User: The target is Propanediol utilization protein, from Bacillota, and the binder is a 93-residue minibinder.
Target sequence: MNALGMIECQNIPKGIEAADSMLKAADVSLLTAQAVCAGKYIVLISGDVAAVSAAIEAGATTCGAGLIDKLVIPSIHPQVLSAVVACSDVPQPKALGIMESFSLCVAIKIADAAVKTADISLIEIRLGRGLGGKAFVVFTGDVSACEAAVRAAEATEGAQGLLAQSVVIPAPNMALIRSIY
Starting binder sequence: SSEIVRIFRRLVEESPEEGVRYFLAIYDYILSEKDKDKARKLAREIKKIVIELHSKIMVKIRYAKSEEEREFWEERLEDLSKMKELRRHLYLN

This is the structural model for those sequences.
């Protein structure tokens, strides 16, 4: 079973310290550890559920009062892992869906919910860098599948009030697709 | 082929630096392969190993002891971004 964990820390020095604590607490794979806009620090890991849970608890403790959010998804969809590290395998572009979130943890949650609920492929999940502290999720599928994905994201627990915007582009221009791919 | 995947996995386990060199060789091989289905299959087969290599490089960056070491590994991470070039090659033409 492959779990995904994330912490979002208000303070860069504490976030860096938290990343170290997480890697020492359990045998996990480090996917992202970086400063993001608005002076926040994020740490994204994967591994088995017990290891990810232990690492997140250690990181959250080290972050302390600066902890903005934490996340554990026990059975993360494999496409989420690929999309975060720019390894997505998207065979054919169809309609294009884009969702924007004020919360970086929510962006992960809604991406996972969308790909589990609707017949879409995740292209990219971009967390915070150059985005004013927001995140976005890019995906493709039939128009109705993209619309279902947006509805699944809106229905995700914890997403209320944190989705900034969403669009579905039914027949995107190929120049746009090449820019995004 | 399964031989390429087996060698790649072994190299990534032994040395992330050698893993990146072999990835770049696989990248060139995929670009030259005229059978698109064969190329797509290989690209899919190496994906999990590339994610593992990415993780190993992130650890190297995090624990780098000098600016030079950190820059070296950041460049190696940039080499892996060629996975985006592969998907453009395989799926948009």
């Amino acid at each position: 079973m492959n779990a995904l964990g994330m912490i979002e820390c208000q303070n860069i020095p504490k976030g860096i310290e938290a990343a170290d604590s997480m890697l020492k607490a359990a045998d996990v794979s480090l996917l992202t550890a970086q400063a993001v806009c608005a002076g926040k620090y994020i740490v994204l890991i994967s591994g088995d559920v017990a290891a990810v849970s232990a690492a997140i608890e250690a990181g959250a403790t080290t972050c302390g009062a600066g902890l903005i959010d934490k996340l554990v998804i026990p059975s993360i969809h494999p496409q989420v892992l690929s999309a975060v590290v720019a390894c997505s395998d998207v065979p054919q572009p169809k309609a294009l869906g884009i969702m924007e979130s004020f919360s970086l943890c929510v962006a992960i949650k809604i991406a996972d919910a969308a790909v589990k609920t609707a017949d879409i492929s995740l292209i990219e999940i971009r967390l915070g860098r150059g985005l004013g502290g927001k995140a976005f999720v890019v995906f493709t599928g039939d128009v109705s599948a993209c619309e279902a994905a947006v509805r699944a994201a809106e229905a995700t627990e914890g997403a209320q009030g944190l989705l900034a915007q969403s669009v579905v582009i039914p027949a995107p221009n190929m120049a746009l697709i090449r820019s995004i791919y | 082929s399964s031989e390429i995947v087996r060698i790649f996995r072994r190299l990534v386990e032994e040395s992330p630096e050698e893993g990146v060199r072999y990835f770049l060789a696989i990248y060139d091989y995929i670009l030259s392969e005229k059978d698109k289905d064969k190329a797509r299959k290989l690209a899919r087969e190496i994906k999990k190993i590339v994610i593992e290599l990415h993780s190993k490089i992130m650890v190297k960056i995090r624990y780098a002891k000098s600016e030079e070491e950190r820059e070296f590994w950041e460049e190696r991470l940039e080499d892996l971004s060629k996975m985006k070039e592969l998907r453009r090659h395989l799926y948009l033409n």
All structures and outcomes here are computed from modelled interfaces; none has been measured by experiment. The first mutant is H54M + Y91I + L92E. How does it compare with the starting design?

Reply: The modelled interface deteriorates greatly, so the starting design remains the current lead. In that lead, H54 on binder helix 3 hydrogen-bonds to the backbone of target L31 and packs against L31 and V85. Y91, near the end of helix 4, hydrogen-bonds to D89 and rests on D89, V90 and P91. L92, in the loop that follows, sits among P93, I177, R178 and Y181. The mutant's binding pose is too uncertain to assign new contacts. One plausible factor is the acidic E92 replacing a greasy leucine, but the three changes came together and cannot be ranked.

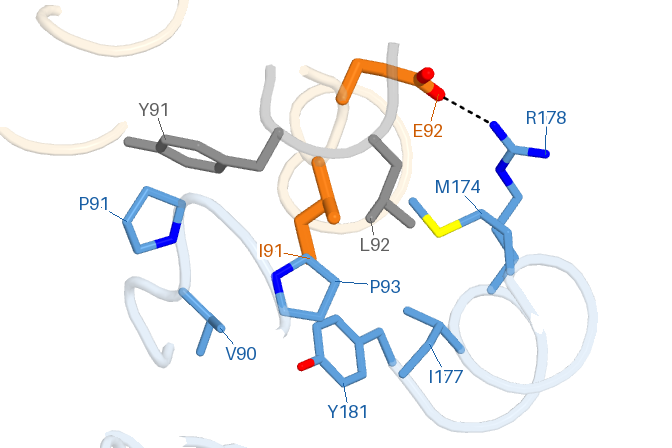
Close-up of Y91I and L92E with target residues V90, P91, P93, I177, R178 and Y181; the old side chains are gray, the new ones orange and the target blue. These views use one predicted model apiece and draw its polar contacts as dashes; the text counts only contacts that most of the models share.

User: What about K84E + R87Y + R88Q, all on helix 4?

Reply: This mutant is predicted to destabilize the complex strongly, and the current lead is unchanged. Before the changes, K84 packs on A86 in a target loop. R87 hydrogen-bonds to the backbone of I123 and R88 to that of Y181, and both arginines also lie against the Y181 side chain. Again the model gives no reliable placement for the new residues. The likely problem is the loss of positive charge at all three positions, two of which supply hydrogen bonds to the target. Which loss matters most stays open.

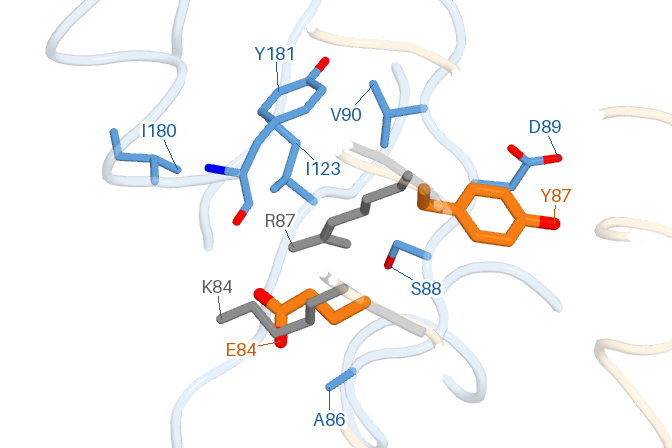
Close-up of K84E and R87Y, laid onto the earlier design's pose, with target residues A86, S88, V90, I123 and Y181.

User: Now take two tyrosines: Y63L + Y91F.

Reply: The predicted effect is negative, plainly though less severely than for the previous two mutants. The lead stays put. Y63 on helix 3 hydrogen-bonds to target D20 and packs on L23, while Y91 hydrogen-bonds to D89 and covers V90 and P91. Neither replacement has a trustworthy modelled position. Both changes remove a hydroxyl group, so losing polar contacts with the two aspartates may be the cause; the pair doesn't show which tyrosine counts more.

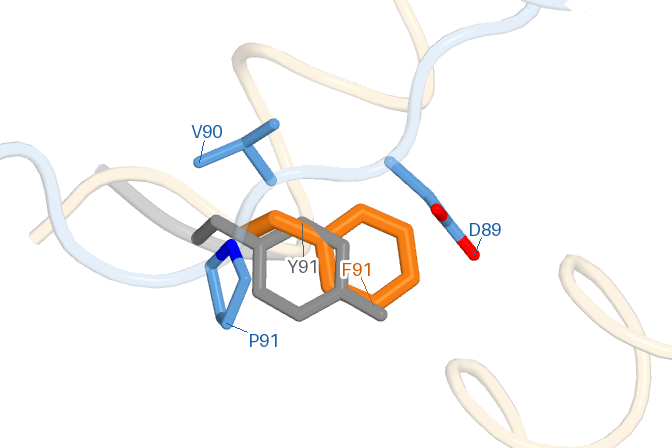
Close-up of Y91F with target residues D89, V90 and P91.

User: How does K47F + R87Y + L92R do?

Reply: It underperforms in silico by a wide margin, and the current lead holds. K47 on helix 3 packs on C87, R87 bonds to the I123 backbone and touches Y181, and L92 fills its mostly nonpolar site around P93, I177, R178 and Y181. The mutant's interface is not confidently modelled, so its new contacts are unknown. Placing a charged arginine where leucine sat is a reasonable suspect, as is losing the arginine at 87, but the test separates none of the three changes.

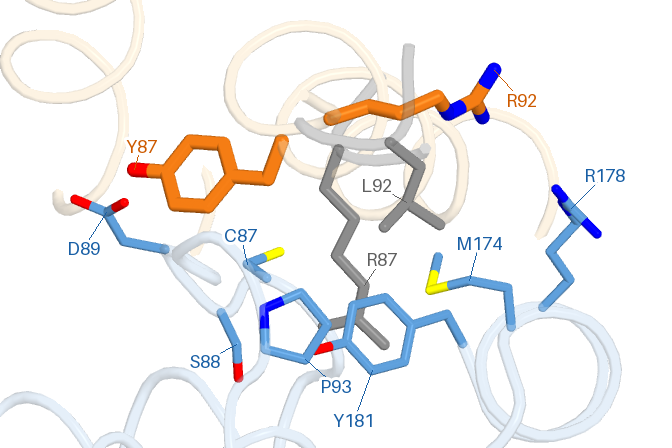
Close-up of R87Y and L92R with target residues S88, D89, P93, R178 and Y181.

User: Next, a single change, R44Q on helix 3.

Reply: The computed effect is neutral, and the lead keeps R44. There the arginine packs on D89, an acidic residue in a target loop. Q44 still packs on D89 and adds a hydrogen bond to it. Glutamine gives up the positive charge but stays polar, which probably explains why the exchange costs so little.

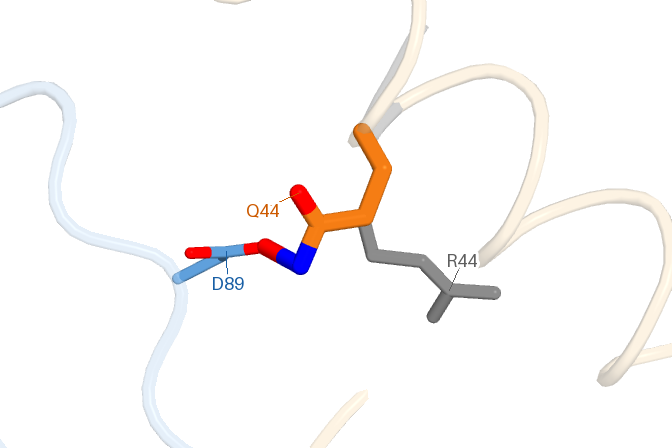
Close-up of R44Q with target residue D89.

User: One position earlier on the same helix, what does A43R do?

Reply: It is computed to be highly favorable and becomes the current lead. A43 has no steady contact with the target. R43 hydrogen-bonds to the backbone of S88 and forms a salt bridge with D89, while the binder's R87 gains a hydrogen bond to S88. Since this is a single change, the predicted gain belongs to it. The likely reason is a positive charge brought to an acidic residue from a position that was previously idle.

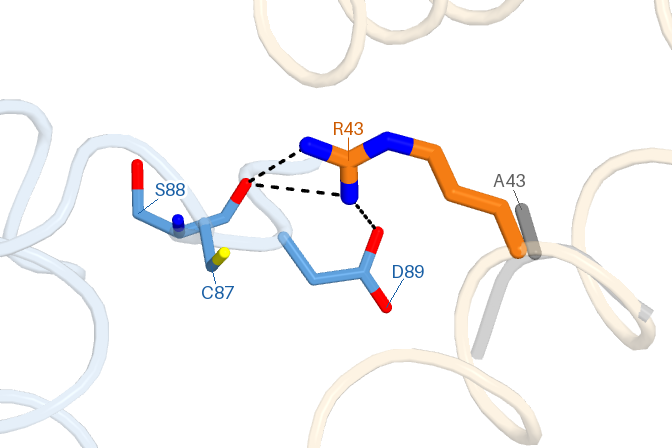
Close-up of A43R with target residues C87, S88 and D89.

User: Starting from the A43R design, consider V59E + R62F + E75D.

Reply: This mutant outperforms the lead by a large margin in silico and replaces it. V59 packs on L30, a target strand residue, and E59 does the same. R62 hydrogen-bonds to the backbone of I16, whereas F62 gives up that bond and packs on I16, A19, D20 and L23 along a target helix. Position 75 touches nothing on the target before or after. The broader nonpolar contact of F62 is the most visible candidate for the gain, though the three changes were not tested apart.

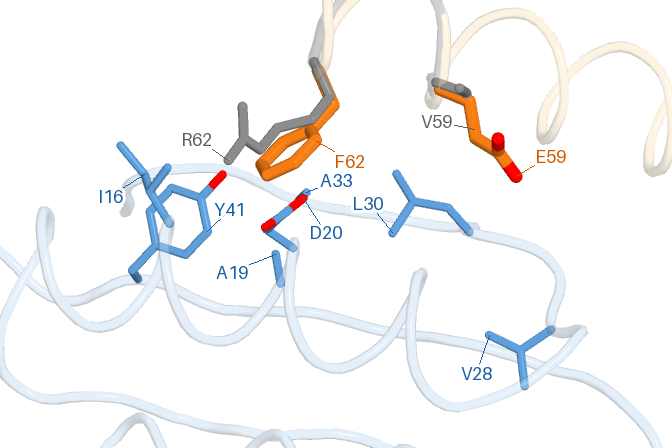
Close-up of V59E and R62F with target residues I16, A19, D20, V28 and L30.

User: Does M58Q + N93Q add anything to that?

Reply: No, the modelled interface scores about the same, so the lead is retained. M58 on helix 3 packs on L30 and T32. Q58 packs on L30 and L31 instead and hydrogen-bonds to the backbone of L31. In the end loop, Q93 only grazes R178, just as N93 did. R87 also picks up a hydrogen bond to the S88 backbone. The new polar contacts may simply offset the loss of methionine's nonpolar ones.

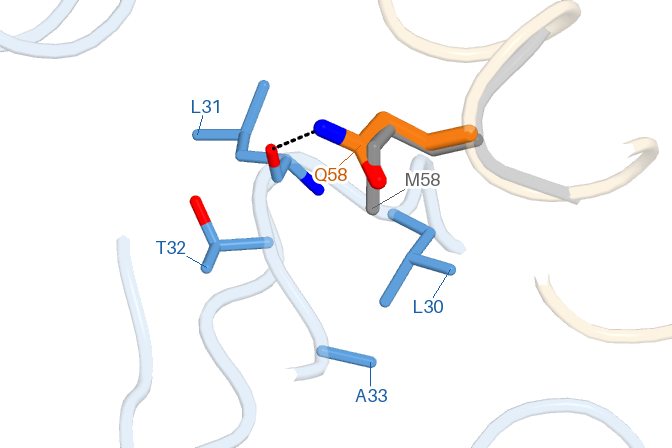
Close-up of M58Q with target residues L30, L31, T32 and A33.

User: And M58Q without the change at 93?

Reply: Alone, it is also predicted to be neutral, and M58 stays in the lead. The contacts at 58 shift in the same way: T32 is given up, while L31 is gained through packing and a backbone hydrogen bond. This suggests that the edge of the strand accepts either a nonpolar or an uncharged polar side chain of this size.

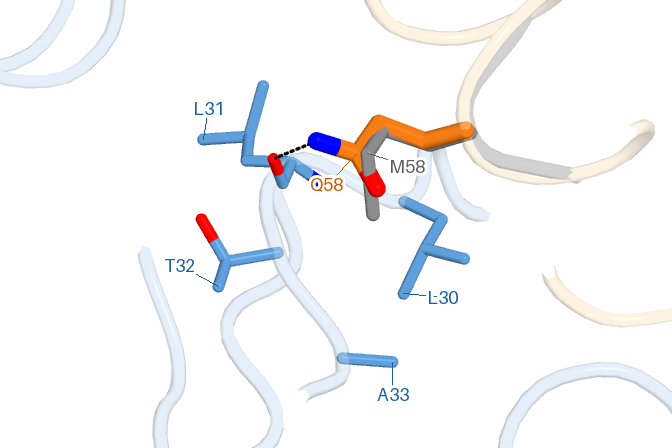
Close-up of M58Q as a single change, with target residues L30, L31, T32 and A33.

User: What if K47 is trimmed back to alanine, K47A?

Reply: The complex is predicted to be neither helped nor harmed, and the lead keeps K47. The lysine packs on C87; the much smaller A47 hardly reaches it. R43 also loses its salt bridge with D89 in this model. The lysine's own contact therefore seems to contribute little, but the contacts don't explain why losing the salt bridge carries no visible penalty.

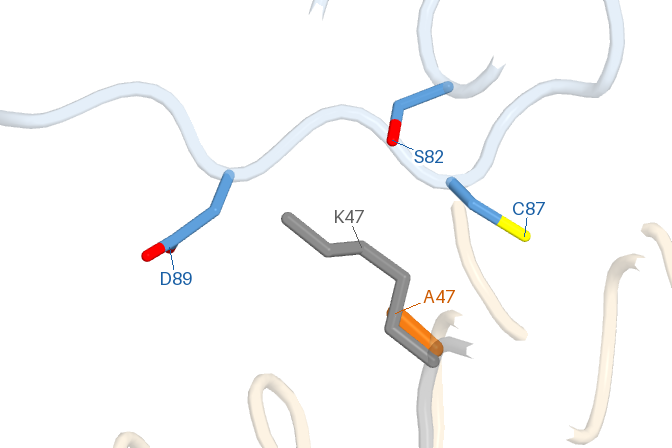
Close-up of K47A with target residues S82, C87 and D89.

User: Try the middle of helix 3 again, with S55R + M58S.

Reply: That is computed to be strongly unfavorable, and the lead survives. S55 hydrogen-bonds to the backbone of L30; R55 loses that bond and packs on S29 and L31. S58 bonds to the L31 backbone but no longer packs on L30 or T32. Nearby, H54 loses both its hydrogen bond and its packing at L31, and I51 loses V85, although F62 gains contact with L30. The bulk of R55 probably disturbs this close-packed stretch, but M58S may share the blame.

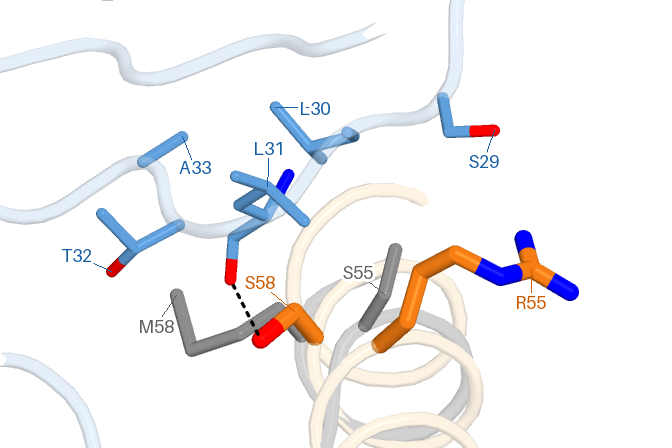
Close-up of S55R and M58S with target residues S29, L30, L31 and T32.

User: How does V12A + Y63F fare?

Reply: The interface is predicted to be worse, so the lead is not replaced. V12 on helix 1 has no steady target contact, and neither does A12. Y63 hydrogen-bonds to D20 and packs on L23; F63 keeps the packing but loses the bond. The missing hydroxyl is the likelier cause, although an effect of V12A within the binder can't be excluded.

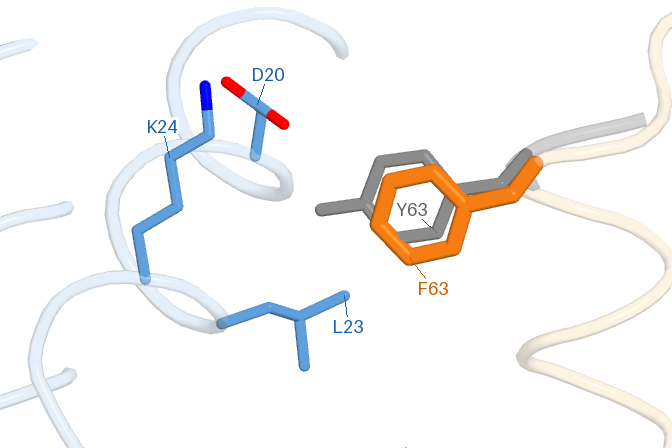
Close-up of Y63F with target residues D20, L23 and K24.

User: Now K47I + E59K, both on helix 3.

Reply: The predicted effect is positive, a clear improvement, and this mutant becomes the current lead. K47 packs on C87, while I47 packs on D89. E59 packs on L30; K59 keeps that contact and adds a hydrogen bond to the backbone of V28. Around them, R44 now forms the salt bridge with D89 that R43 gives up, R43 bonds to the C87 backbone, and I51 gains L81 while V50 loses C87. The added reach of K59 to V28 probably helps, but the gain can't be divided between the two changes.

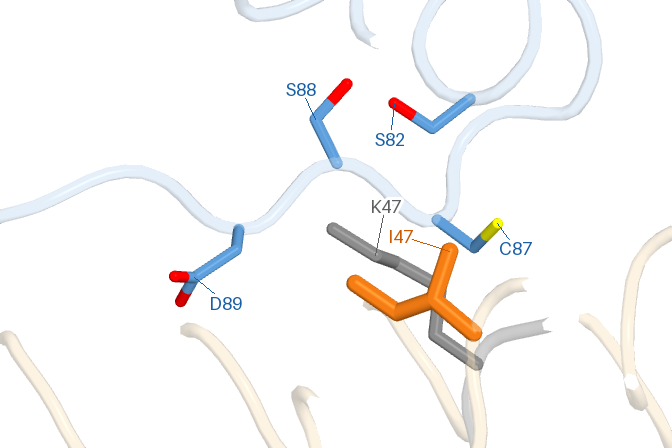
Close-up of K47I with target residues S82, C87, S88 and D89.

User: With that lead, what happens in F62E + R87K?

Reply: The modelled interface deteriorates sharply, and the lead remains. F62 packs on I16, A19, D20 and L23, but E62 makes only faint contact with L30, A33 and Y41. K87 still hydrogen-bonds to S88 and packs on V90 and Y181, yet loses R87's bonds to the backbones of S88 and Y181. R43 and I51 lose contacts at C87 as well, and I51 also loses S82; V50 regains C87 and M58 reaches A33. Replacing an aromatic ring with an acid in a largely nonpolar site, close to D20, is a likely cause, with R87K a possible contributor.

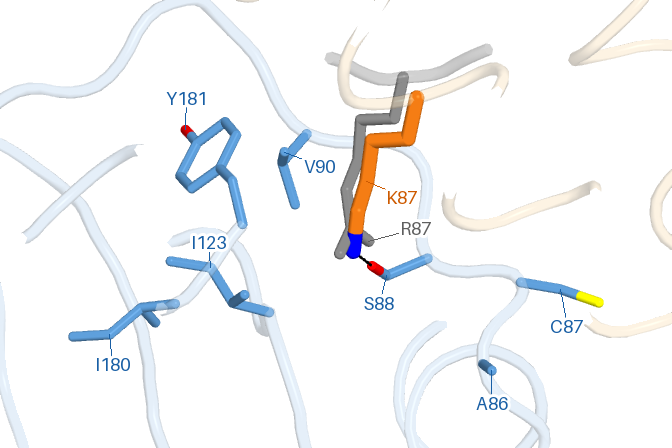
Close-up of R87K with target residues S88, V90, I123 and Y181.

User: And Y91N by itself?

Reply: It comes out level with the lead in silico, so Y91 is kept. Y91 hydrogen-bonds to D89 and packs on V90 and P91. N91 loses these contacts but hydrogen-bonds to the V90 backbone and to Y181, which it also packs against. R87 loses its bond to the Y181 backbone. The new polar contacts of asparagine may compensate for the lost aromatic ones.

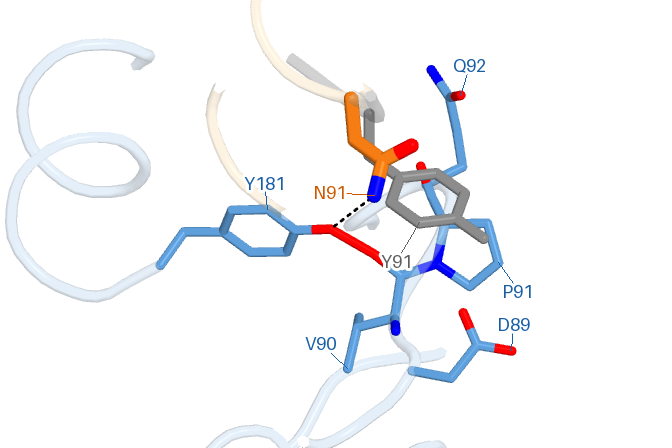
Close-up of Y91N with target residues D89, V90, P91 and Y181.

User: Which design is best overall, and what should I learn from it?

Reply: The best is the K47I + E59K mutant, which also carries A43R, R62F and E75D, and has lysine at 59 where the start had valine. It is predicted to be far better than the starting design.
Final binder sequence: SSEIVRIFRRLVEESPEEGVRYFLAIYDYILSEKDKDKARKLRREIIKIVIELHSKIMKKIFYAKSEEEREFWEDRLEDLSKMKELRRHLYLN

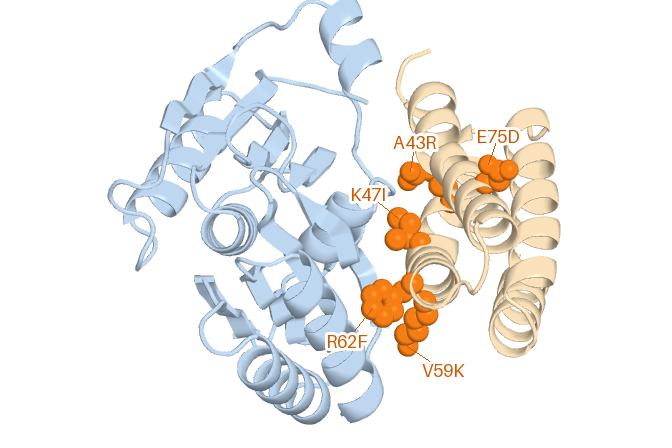
The whole final complex, with the target in pale blue, the binder in pale orange and the side chains that differ from the start as orange spheres.

User: So what does this target want from a binder?

Reply: The predictions favor positive charge facing the D89 loop. R43 is the best-supported case, as it was tested alone; R44 can form the salt bridge with D89, though glutamine was tolerated there in the starting design. Position 47 is forgiving of alanine, and isoleucine appears in an improved pair.

Against the target helix with I16, A19, D20 and L23, they favor a large aromatic at 62 and tyrosine at 63, whose hydroxyl can reach D20. Both mutants lacking that hydroxyl fared worse, though each carried a second change. An acid at 62 is best avoided.

Along the L30 and L31 strand, a small serine at 55 and a histidine at 54 look worth keeping, while 58 accepts methionine or glutamine. Lysine at 59 adds a bond to V28, but its separate value is untested.

Near Y181, the predictions favor arginine at 87 and 88 and a nonpolar leucine at 92. Every mutant that altered these positions fared much worse, but always in combination, so their individual weights are uncertain. Y91 makes good contacts, yet asparagine matched it, so it isn't strictly required.